Reshaping a minibinder for an Imm50 family immunity protein

The target is an Imm50 family immunity protein from Rhodococcus, or possibly one domain of it: MSWMDVLLDNRALRAVFGEVDPSLDDVDIHEVRLERDGGSLFLRLDLAEFPAVPPKKWVAQEANTVQIELELSSIHSLSIEGWGTERGARLGIQRNSNGLIELTCLNVPTITATGEWLSLRMMRAHKSLAR

The starting design is a 94-residue minibinder: HKPDFIVRIYRHKENGKLIAVIEFSKDPDNPDNKVYYTLSFNQEYLFWGGAKPVKSLEEVEEEYEEVSEEDYEDAVEDMREIAEQIVSNYRARQ

Structure prediction before any mutation:
């Protein structure tokens, strides 16, 4: 079962990545944001993988990196520890036996959260010079 | 059979932003206990997200106006599958 099957709407990512699910094992988290309205945790991050057949708009931009924002909403529990400039986080996202979504991050930051809904909120591409 | 929820599409009165509102009963045997969720639409990549509860349709209508389903048929159809997930998961957690 893919982490993408947990999303309320994964069709935008499927259209871009096809049958290959991008890995969350080595992502660069740029922003962690909490909003009281909706009880939400937002993660804005760069994926480690770029689609094999990218949209023409991304080719025209000479993009090599996909950035997404994920929202875990209606949070039941949340722990965040650490923050810094290190890159390379490992995210785990899965639905538990109670039907809630568990989100973990194993590096800096360390995150453990549970919530009711996982949504894609933004998808864009850019050119990263570290590639 | 007929879904036991209603999907409405709204447009923000000032900036034209689209949202969907899903209306359903907490208990399918009691139609008077309504639950409402909003989802936002990303127009650049054509997806829905951001499921958030709201108290009533009146709260939504302060800033948004309902638009015709006929003008947004594809969006409504896509939203029906998402709405089924929301209703099912909400009721299972009760």
């Amino acid at each position: 079962m893919s982490w993408m099957d947990v999303l309320l709407d994964n069709r935008a990512l499927r259209a871009v990545f096809g049958e290959v699910d991008p890995s969350l094992d080595d992502v660069d988290i740029h922003e962690v944001r909490l909003e009281r309205d909706g009880g939400s945790l937002f993660l804005r991050l760069d994926l480690a993988e770029f689609p094999a057949v990218p949209p023409k708009k991304w080719v025209a931009q000479e993009a090599n990196t996909v950035q997404i924002e994920l929202e875990l909403s209606s949070i039941h529990s949340l722990s965040i520890e650490g923050w810094g400039t290190e890159r390379g986080a490992r995210l785990g996202i899965q639905r538990n036996s109670n039907g809630l979504i568990e989100l973990t991050c194993l590096n800096v930051p360390t995150i453990t959260a549970t919530g009711e809904w996982l949504s894609l909120r933004m998808m864009r591409a850019h050119k990263s010079l570290a590639r | 059979h007929k879904p036991d929820f209603i999907v409405r599409i709204y447009r923000h009165k000032e900036n034209g932003k689209l949202i969907a509102v899903i209306e359903f009963s907490k208990d399918p045997d009691n139609p008077d206990n309504k639950v409402y969720y909003t989802l936002s639409f990303n127009q650049e990549y054509l997806f829905w997200g951001g499921a958030k509860p709201v108290k009533s349709l009146e709260e939504v209508e302060e800033e948004y106006e309902e638009v015709s389903e006929e003008d947004y048929e594809d969006a409504v159809e896509d939203m029906r599958e998402i709405a089924e997930q929301i209703v099912s998961n909400y009721r299972a957690r009760q």

The site centers on a target strand running from E116 to M123, with the exposed aromatic ring of W117 near one end. Alongside lie the target's L8, D9, R11 and A12, while K57 and W58 sit on a separate helix. The binder meets this surface with its third and fourth strands, the adjoining loops and its second helix.

Every structure and outcome here is computed, and no affinity has been measured. Each variant is compared with the template, meaning the best design so far, which is initially the starting design. Changes are always made to the binder.

Q: What is the predicted verdict on W48K with A51H: tighter, looser or the same binding?

A: Much looser, by prediction. In the template, W48 on the fourth strand makes a backbone hydrogen bond to the target's D9. The loop residue A51 makes one to the target's S73 and rests against its W117. The variant cannot be placed reliably on the target, so there are no new contacts to read and no way to tell which change is responsible. Both are dropped.

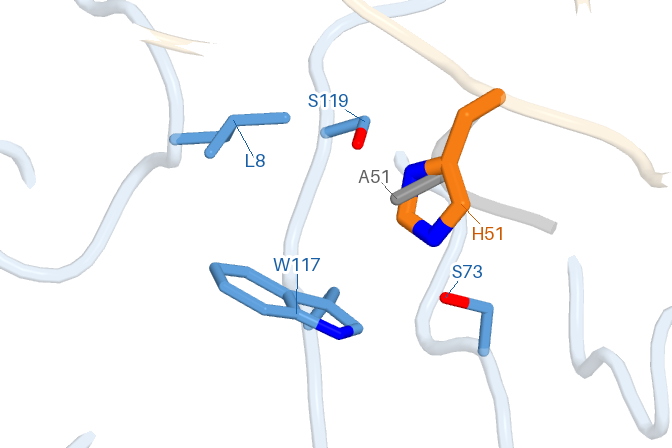
A51H near the target's L8, S73, W117 and S119, with the old side chain in gray, the new one in orange and target residues in blue. Only one of the repeated predictions is pictured each time, with dashes for its possible hydrogen bonds; the discussion ignores those that don't recur across predictions.

Q: Is the variant with Q85K and R93E predicted to be a better binder than the template?

A: No, it is predicted to be a poorer one. Both positions are on the second helix. Q85 only grazes the target, whereas K85 hydrogen-bonds to the backbone of the target's L8. R93 forms a salt bridge with the target's E116 and also contacts its G99 and L100. Glutamate gives those up and puts a negative charge beside E116, a plausible source of repulsion. The template stays.

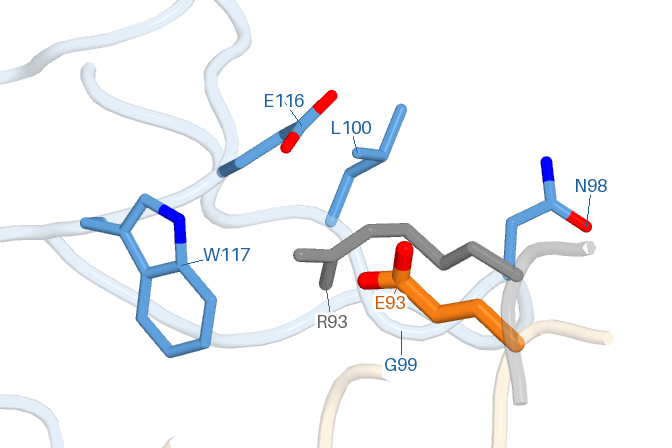
R93E with the target's N98, G99, L100, E116 and W117.

Q: Does Q85K on its own compromise predicted binding?

A: It doesn't; it strengthens predicted binding. Lysine again reaches the target's L8 backbone, where its amine can donate a hydrogen bond to a carbonyl. The binder's E81 also gains a salt bridge with the target's R11, though R93 loses its hydrogen bond to the target's G99. Q85K joins the template, and the comparison pins the previous loss on R93E.

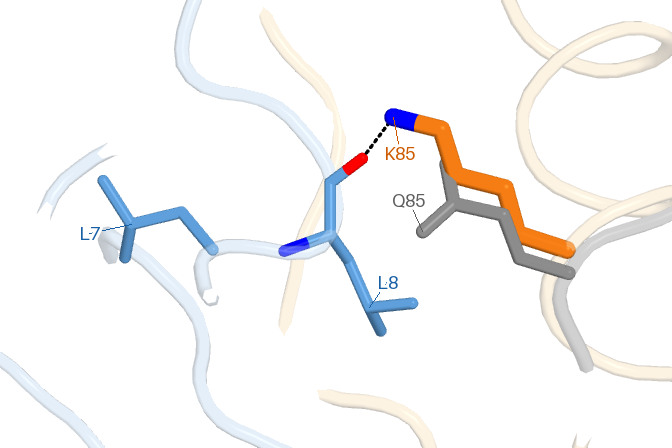
Q85K beside the target's L7 and L8.

Q: Would A51I leave the binder binding any differently in the prediction?

A: Yes, it is predicted to bind more strongly. Alanine touches the target's W117, while isoleucine reaches both W117 and L8. The backbone hydrogen bond to the target's S73 disappears, but filling the space between two hydrophobic side chains appears to be worth more. A51I is carried forward.

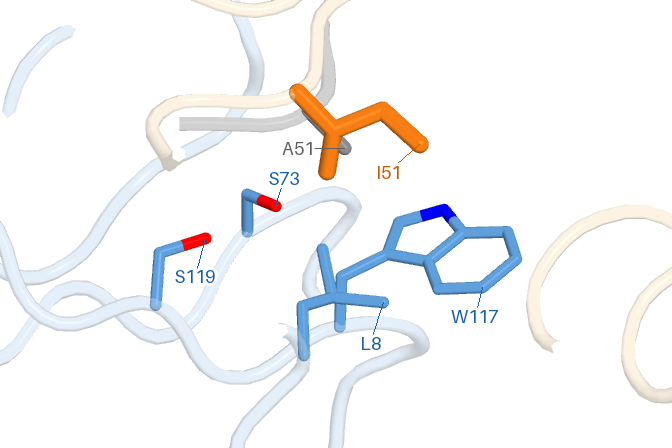
A51I among the target's L8, S73, W117 and S119.

Q: Does predicted binding rise after I86F?

A: No, predicted binding falls sharply. From the second helix, I86 contacts the same target pair, L8 and W117. Phenylalanine keeps only W117. It is just as much a hydrophobic residue, so the likely trouble is shape: a broad, rigid ring may not fit where the branched chain does. I86 stays.

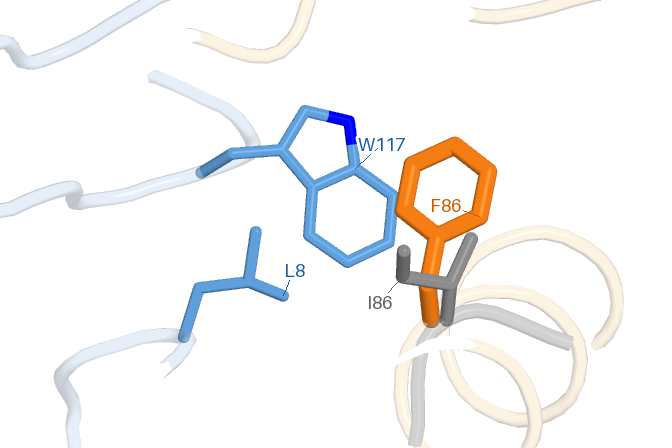
I86F next to the target's L8 and W117.

Q: What is the modelled verdict on S40P with I86H: tighter, looser or the same?

A: Far looser in the model. S40, on the third strand, brushes the target's R121, and proline makes no lasting contact. H86 still touches the target's L8 and W117, but the binder's N89 loses W117 and its Y45 no longer lies against the target's W58. Proline lacks the backbone NH used to pair strands, and histidine puts another ring at 86. Either could be harmful, and neither is kept.

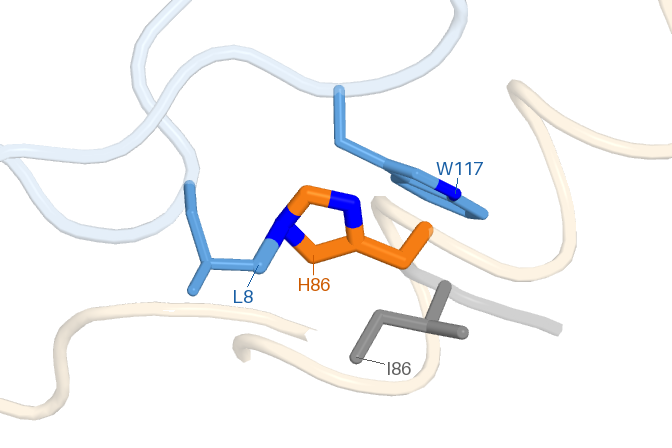
I86H with the target's L8 and W117.

Q: Do I51T and E81R together make a better binder, as predicted?

A: No, the prediction is for a much poorer binder. Threonine still touches the target's L8 and W117, though with a smaller, more polar side chain. On the second helix, E81R replaces a salt bridge to the target's R11 with two positive charges side by side. The binder also loses the hold of Y45 on the target's W58 and of W48 on its D9. The charge reversal is a natural suspect, but it is not tested alone. The template is unchanged.

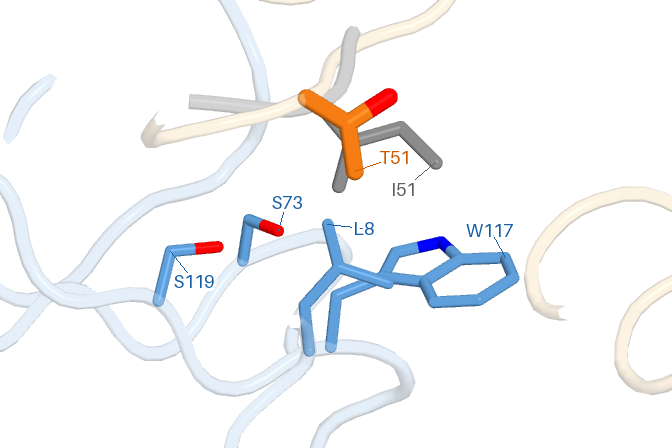
I51T near the target's L8, S73, W117 and S119.

Q: Does pairing F47M with R93Y compromise predicted binding?

A: No, predicted binding is essentially intact. F47, on the fourth strand, lies across the target's A12, L120, R121 and M122. Methionine trades A12 for M123, remaining a sizable nonpolar group against the target strand. Y93 gives up the E116 salt bridge and settles against the target's R95, N98 and G99. The binder's E44 and Y45 let go of the target's K57 and W58, while G50 and D78 gain backbone hydrogen bonds to its E71 and R11. Gains and losses may cancel, and the template stays.

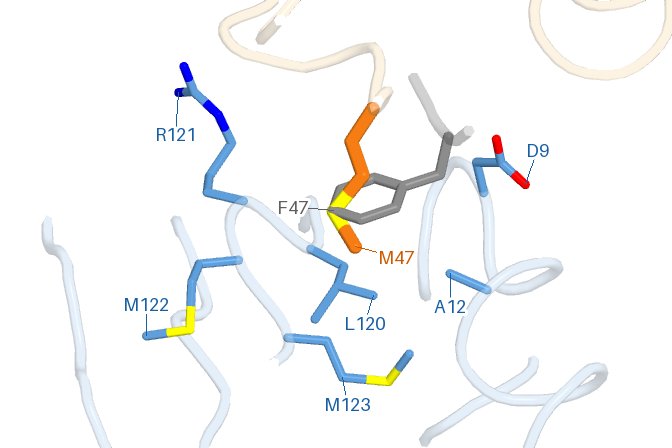
F47M with the target's D9, A12 and L120 to M123.

Q: Would F47Y with E81W be expected to bind any differently from the template?

A: Yes, it is expected to bind more weakly. Tyrosine keeps most of the phenylalanine's contacts and adds hydrogen bonds to the backbone of the target's R121 and M122. Tryptophan at 81 leans on the target's R11 but cannot form a salt bridge. The links to the target's K57 and W58 go too, though the previous variant tolerates that. The new hydrogen bonds seem not to repay the pair's costs, and both changes are dropped.

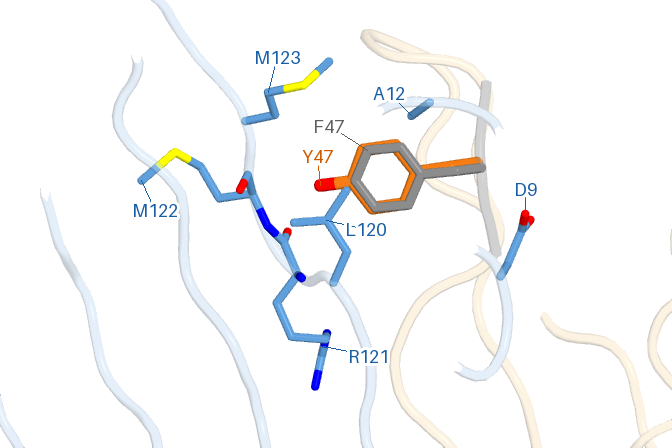
F47Y with the target's D9, A12 and L120 to M123.

Q: Does computed binding rise after N42D and I82V?

A: Yes, computed binding rises. Position 42, on the third strand, is only at the fringe of the target's R121 before and after, although a negative charge could suit that neighbor. On the second helix, valine touches the target's D9 just as isoleucine does. Elsewhere, the binder's D78 gains a backbone hydrogen bond to the target's R11, and I86 loses touch with its L8. These contacts do not clearly explain the gain or assign it to either change. Both enter the template.

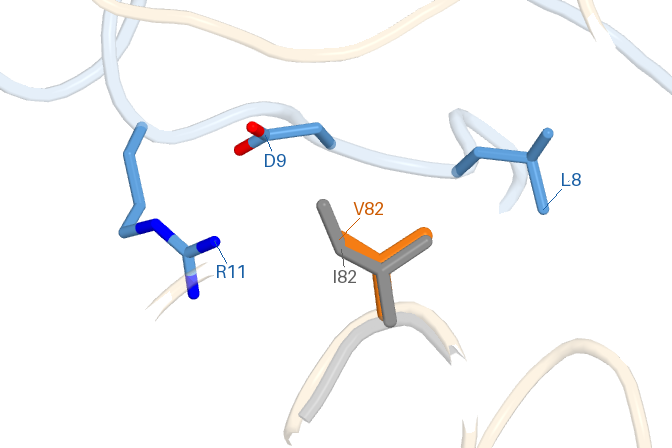
I82V beside the target's L8, D9 and R11.

Q: How does the prediction judge G50E with I51Y: tighter, looser or the same?

A: Much looser, with no trustworthy arrangement of the complex predicted. In the template, G50 makes a backbone hydrogen bond to the target's S119, and I51 sits against its L8 and W117. Glutamate adds bulk and charge where there is no side chain, and tyrosine is considerably larger than isoleucine. Crowding in this loop is a reasonable guess. Neither change is kept.

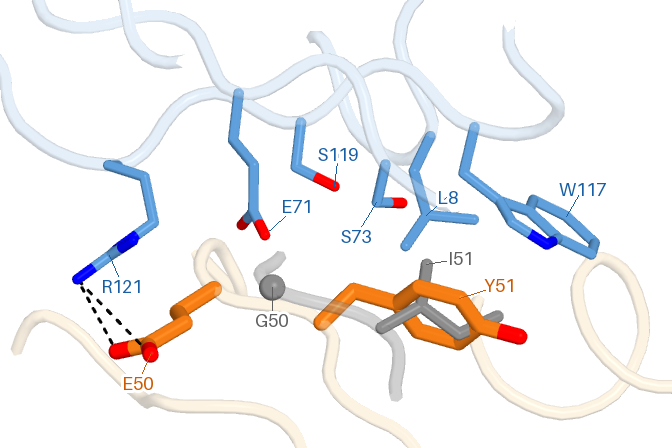
I51Y and G50E with the target's L8, E71, S73, W117, S119 and R121.

Q: Is the V76A and D78S variant a better binder in the model?

A: Yes, it is modelled as the better binder. Both changes are on the second helix, where position 76 makes no consistent target contact with either side chain. S78 retains the backbone hydrogen bond to the target's R11 but gives up aspartate's salt bridge, and the binder's K85 loses its hydrogen bond to the target's L8. The contacts do not explain the improvement. Alanine favors helices more than valine does, which might help, but the changes are not separated. Both are carried forward.

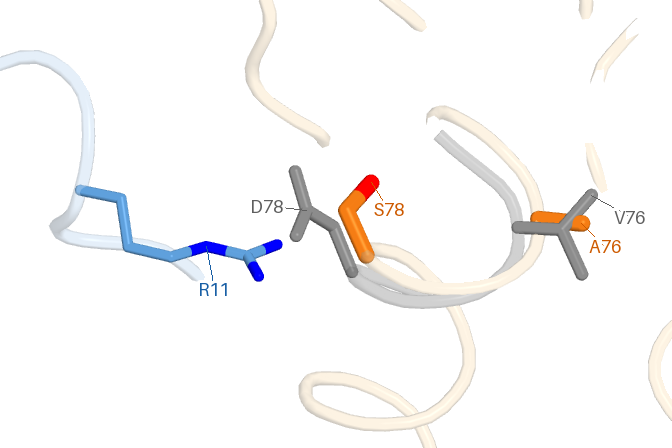
D78S and V76A, shown with the target's R11.

Q: Does R93M compromise binding in the prediction?

A: No, predicted binding is about the same. Methionine loses arginine's salt bridge and hydrogen bond to the target's E116, yet still covers its G99, L100, E116 and W117. It also removes a positive charge from beside the target's R95. This suggests that a long side chain lying along the surface can do the job without a charge. With no clear gain, R93 stays.

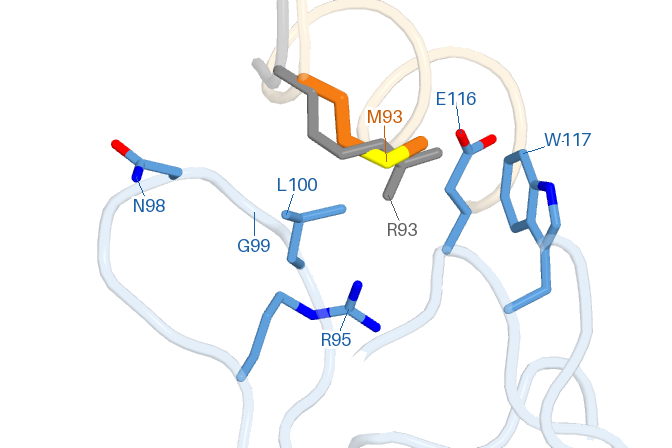
R93M among the target's R95, N98, G99, L100, E116 and W117.

Q: Would I86N with R93Q alter predicted binding?

A: Yes, the variant is predicted to bind more weakly. I86 now contacts just W117 on the target, while asparagine touches both W117 and L8 and hydrogen-bonds to the L8 backbone. Q93 hydrogen-bonds to the backbone of the target's G99 and E116 but loses the salt bridge. Both it and the binder's N89 lose contact with W117. Poorer nonpolar coverage of that ring may outweigh the new hydrogen bonds, though the blame cannot be divided. The template stays.

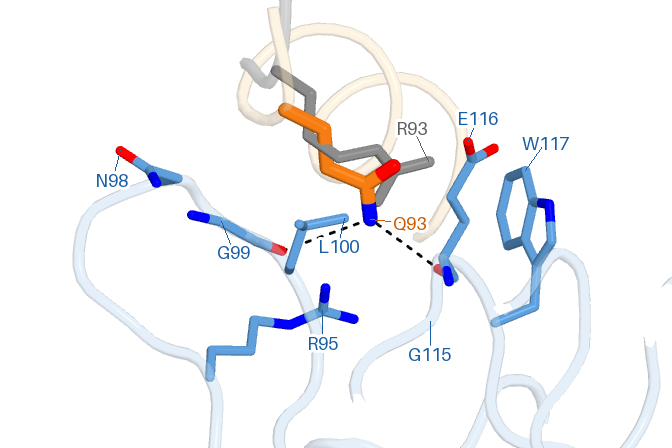
R93Q with the target's R95, N98, G99, L100, G115, E116 and W117.

Q: Does modelled binding rise after R93D?

A: No, modelled binding falls. Aspartate only skims the target's N98 and G99, abandoning L100, E116 and W117. The binder's K85 and I86 regain contact with the target's L8, but that is not enough. Since uncharged methionine is tolerated, the likely problems are short reach and a negative charge near E116, the latter shared with R93E. The change is dropped.

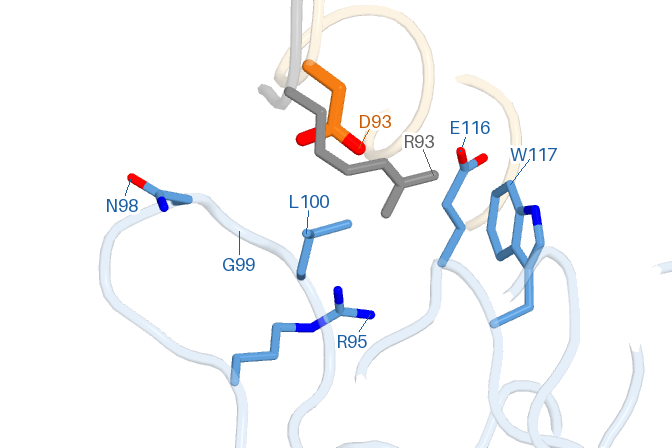
R93D near the target's R95, N98, G99, L100, E116 and W117.

Q: What is the computed verdict on F47V with R93Q: tighter, looser or the same?

A: Far looser, as computed. Valine touches only the target's D9, leaving behind the patch of A12, L120, R121 and M122 that phenylalanine covers. Q93 contacts the target's G99 and E116 without a salt bridge, and the binder's Y45 comes off the target's W58. The earlier variant with R93Q suffers less, which points toward the small residue at 47 without proving it. Neither change is kept.

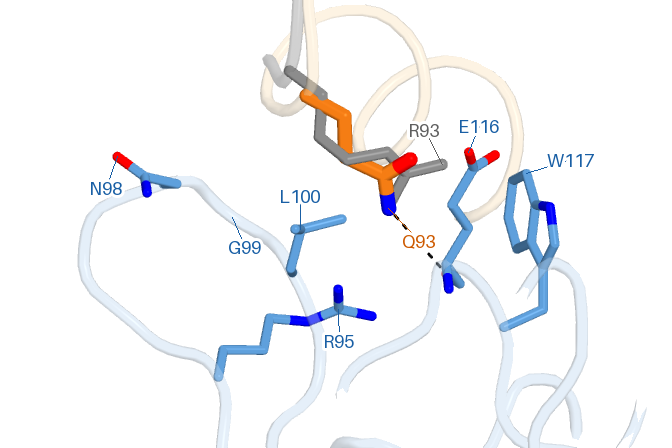
R93Q with the target's R95, N98, G99, L100, E116 and W117.

Q: Is the variant with L46G and N89D predicted to be a better binder than the template?

A: No, they are predicted to be on par. L46, on the fourth strand, has no regular target contact, and glycine makes only a marginal one with the target's D9. On the second helix, D89 keeps asparagine's contact with the target's W117 and adds a salt bridge to its R95. That bridge may be worth little, or glycine may offset it by loosening the strand. The template stays.

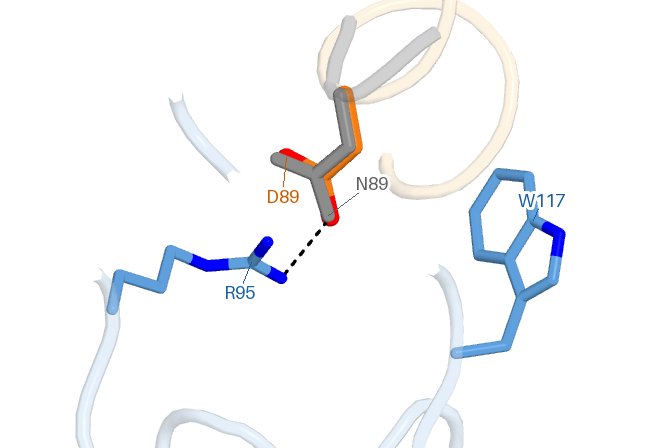
N89D with the target's R95 and W117.

The best design overall is the template reached with V76A and D78S, which also carries N42D, A51I, I82V and Q85K. It is predicted to bind far better than the start, with a confidently modelled interface.

Its sequence is: HKPDFIVRIYRHKENGKLIAVIEFSKDPDNPDNKVYYTLSFDQEYLFWGGIKPVKSLEEVEEEYEEVSEEDYEDAAESMREVAEKIVSNYRARQ

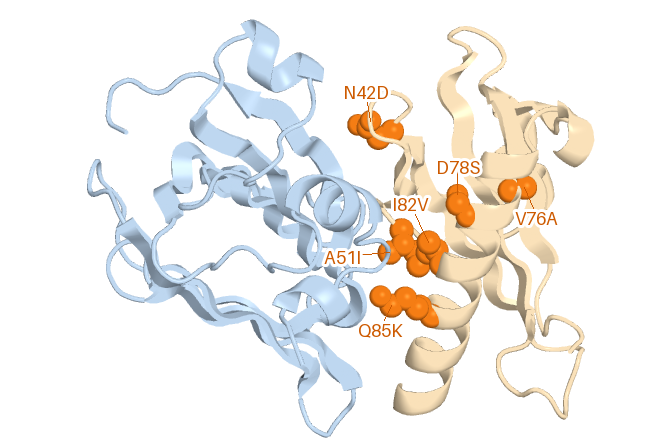
The final complex, with the target in pale blue, the binder in pale orange and side chains that differ from the start as orange spheres.

The predictions favor a close, nonpolar fit around the target's W117 and L8. Isoleucine at binder position 51 spans both, and I86, Y37 and N89 also meet W117. At 47 they favor a large side chain across the target's L120 to M122: phenylalanine serves, and methionine is tolerated in one pairing. Position 93 appears to need length, with arginine and methionine doing about equally well beside the target's E116.

Around this core, the predictions favor lysine at 85, which reaches the target's backbone, at L7 in the final model. The best design also keeps E81 paired with the target's R11, backbone hydrogen bonds from W48, G50 and S78 to its D9, S119 and R11, and E44 and Y45 against its K57 and W58.

The clearest things to avoid are phenylalanine at 86 and acidic residues at 93. Paired changes also argue, less firmly, against polar residues at 86, bulky or polar replacements at 50 and 51, a small residue at 47, proline at 40 and giving up the glutamate at 81. Extra hydrogen bonds or salt bridges do not reliably improve predicted binding, so shape and coverage deserve attention first.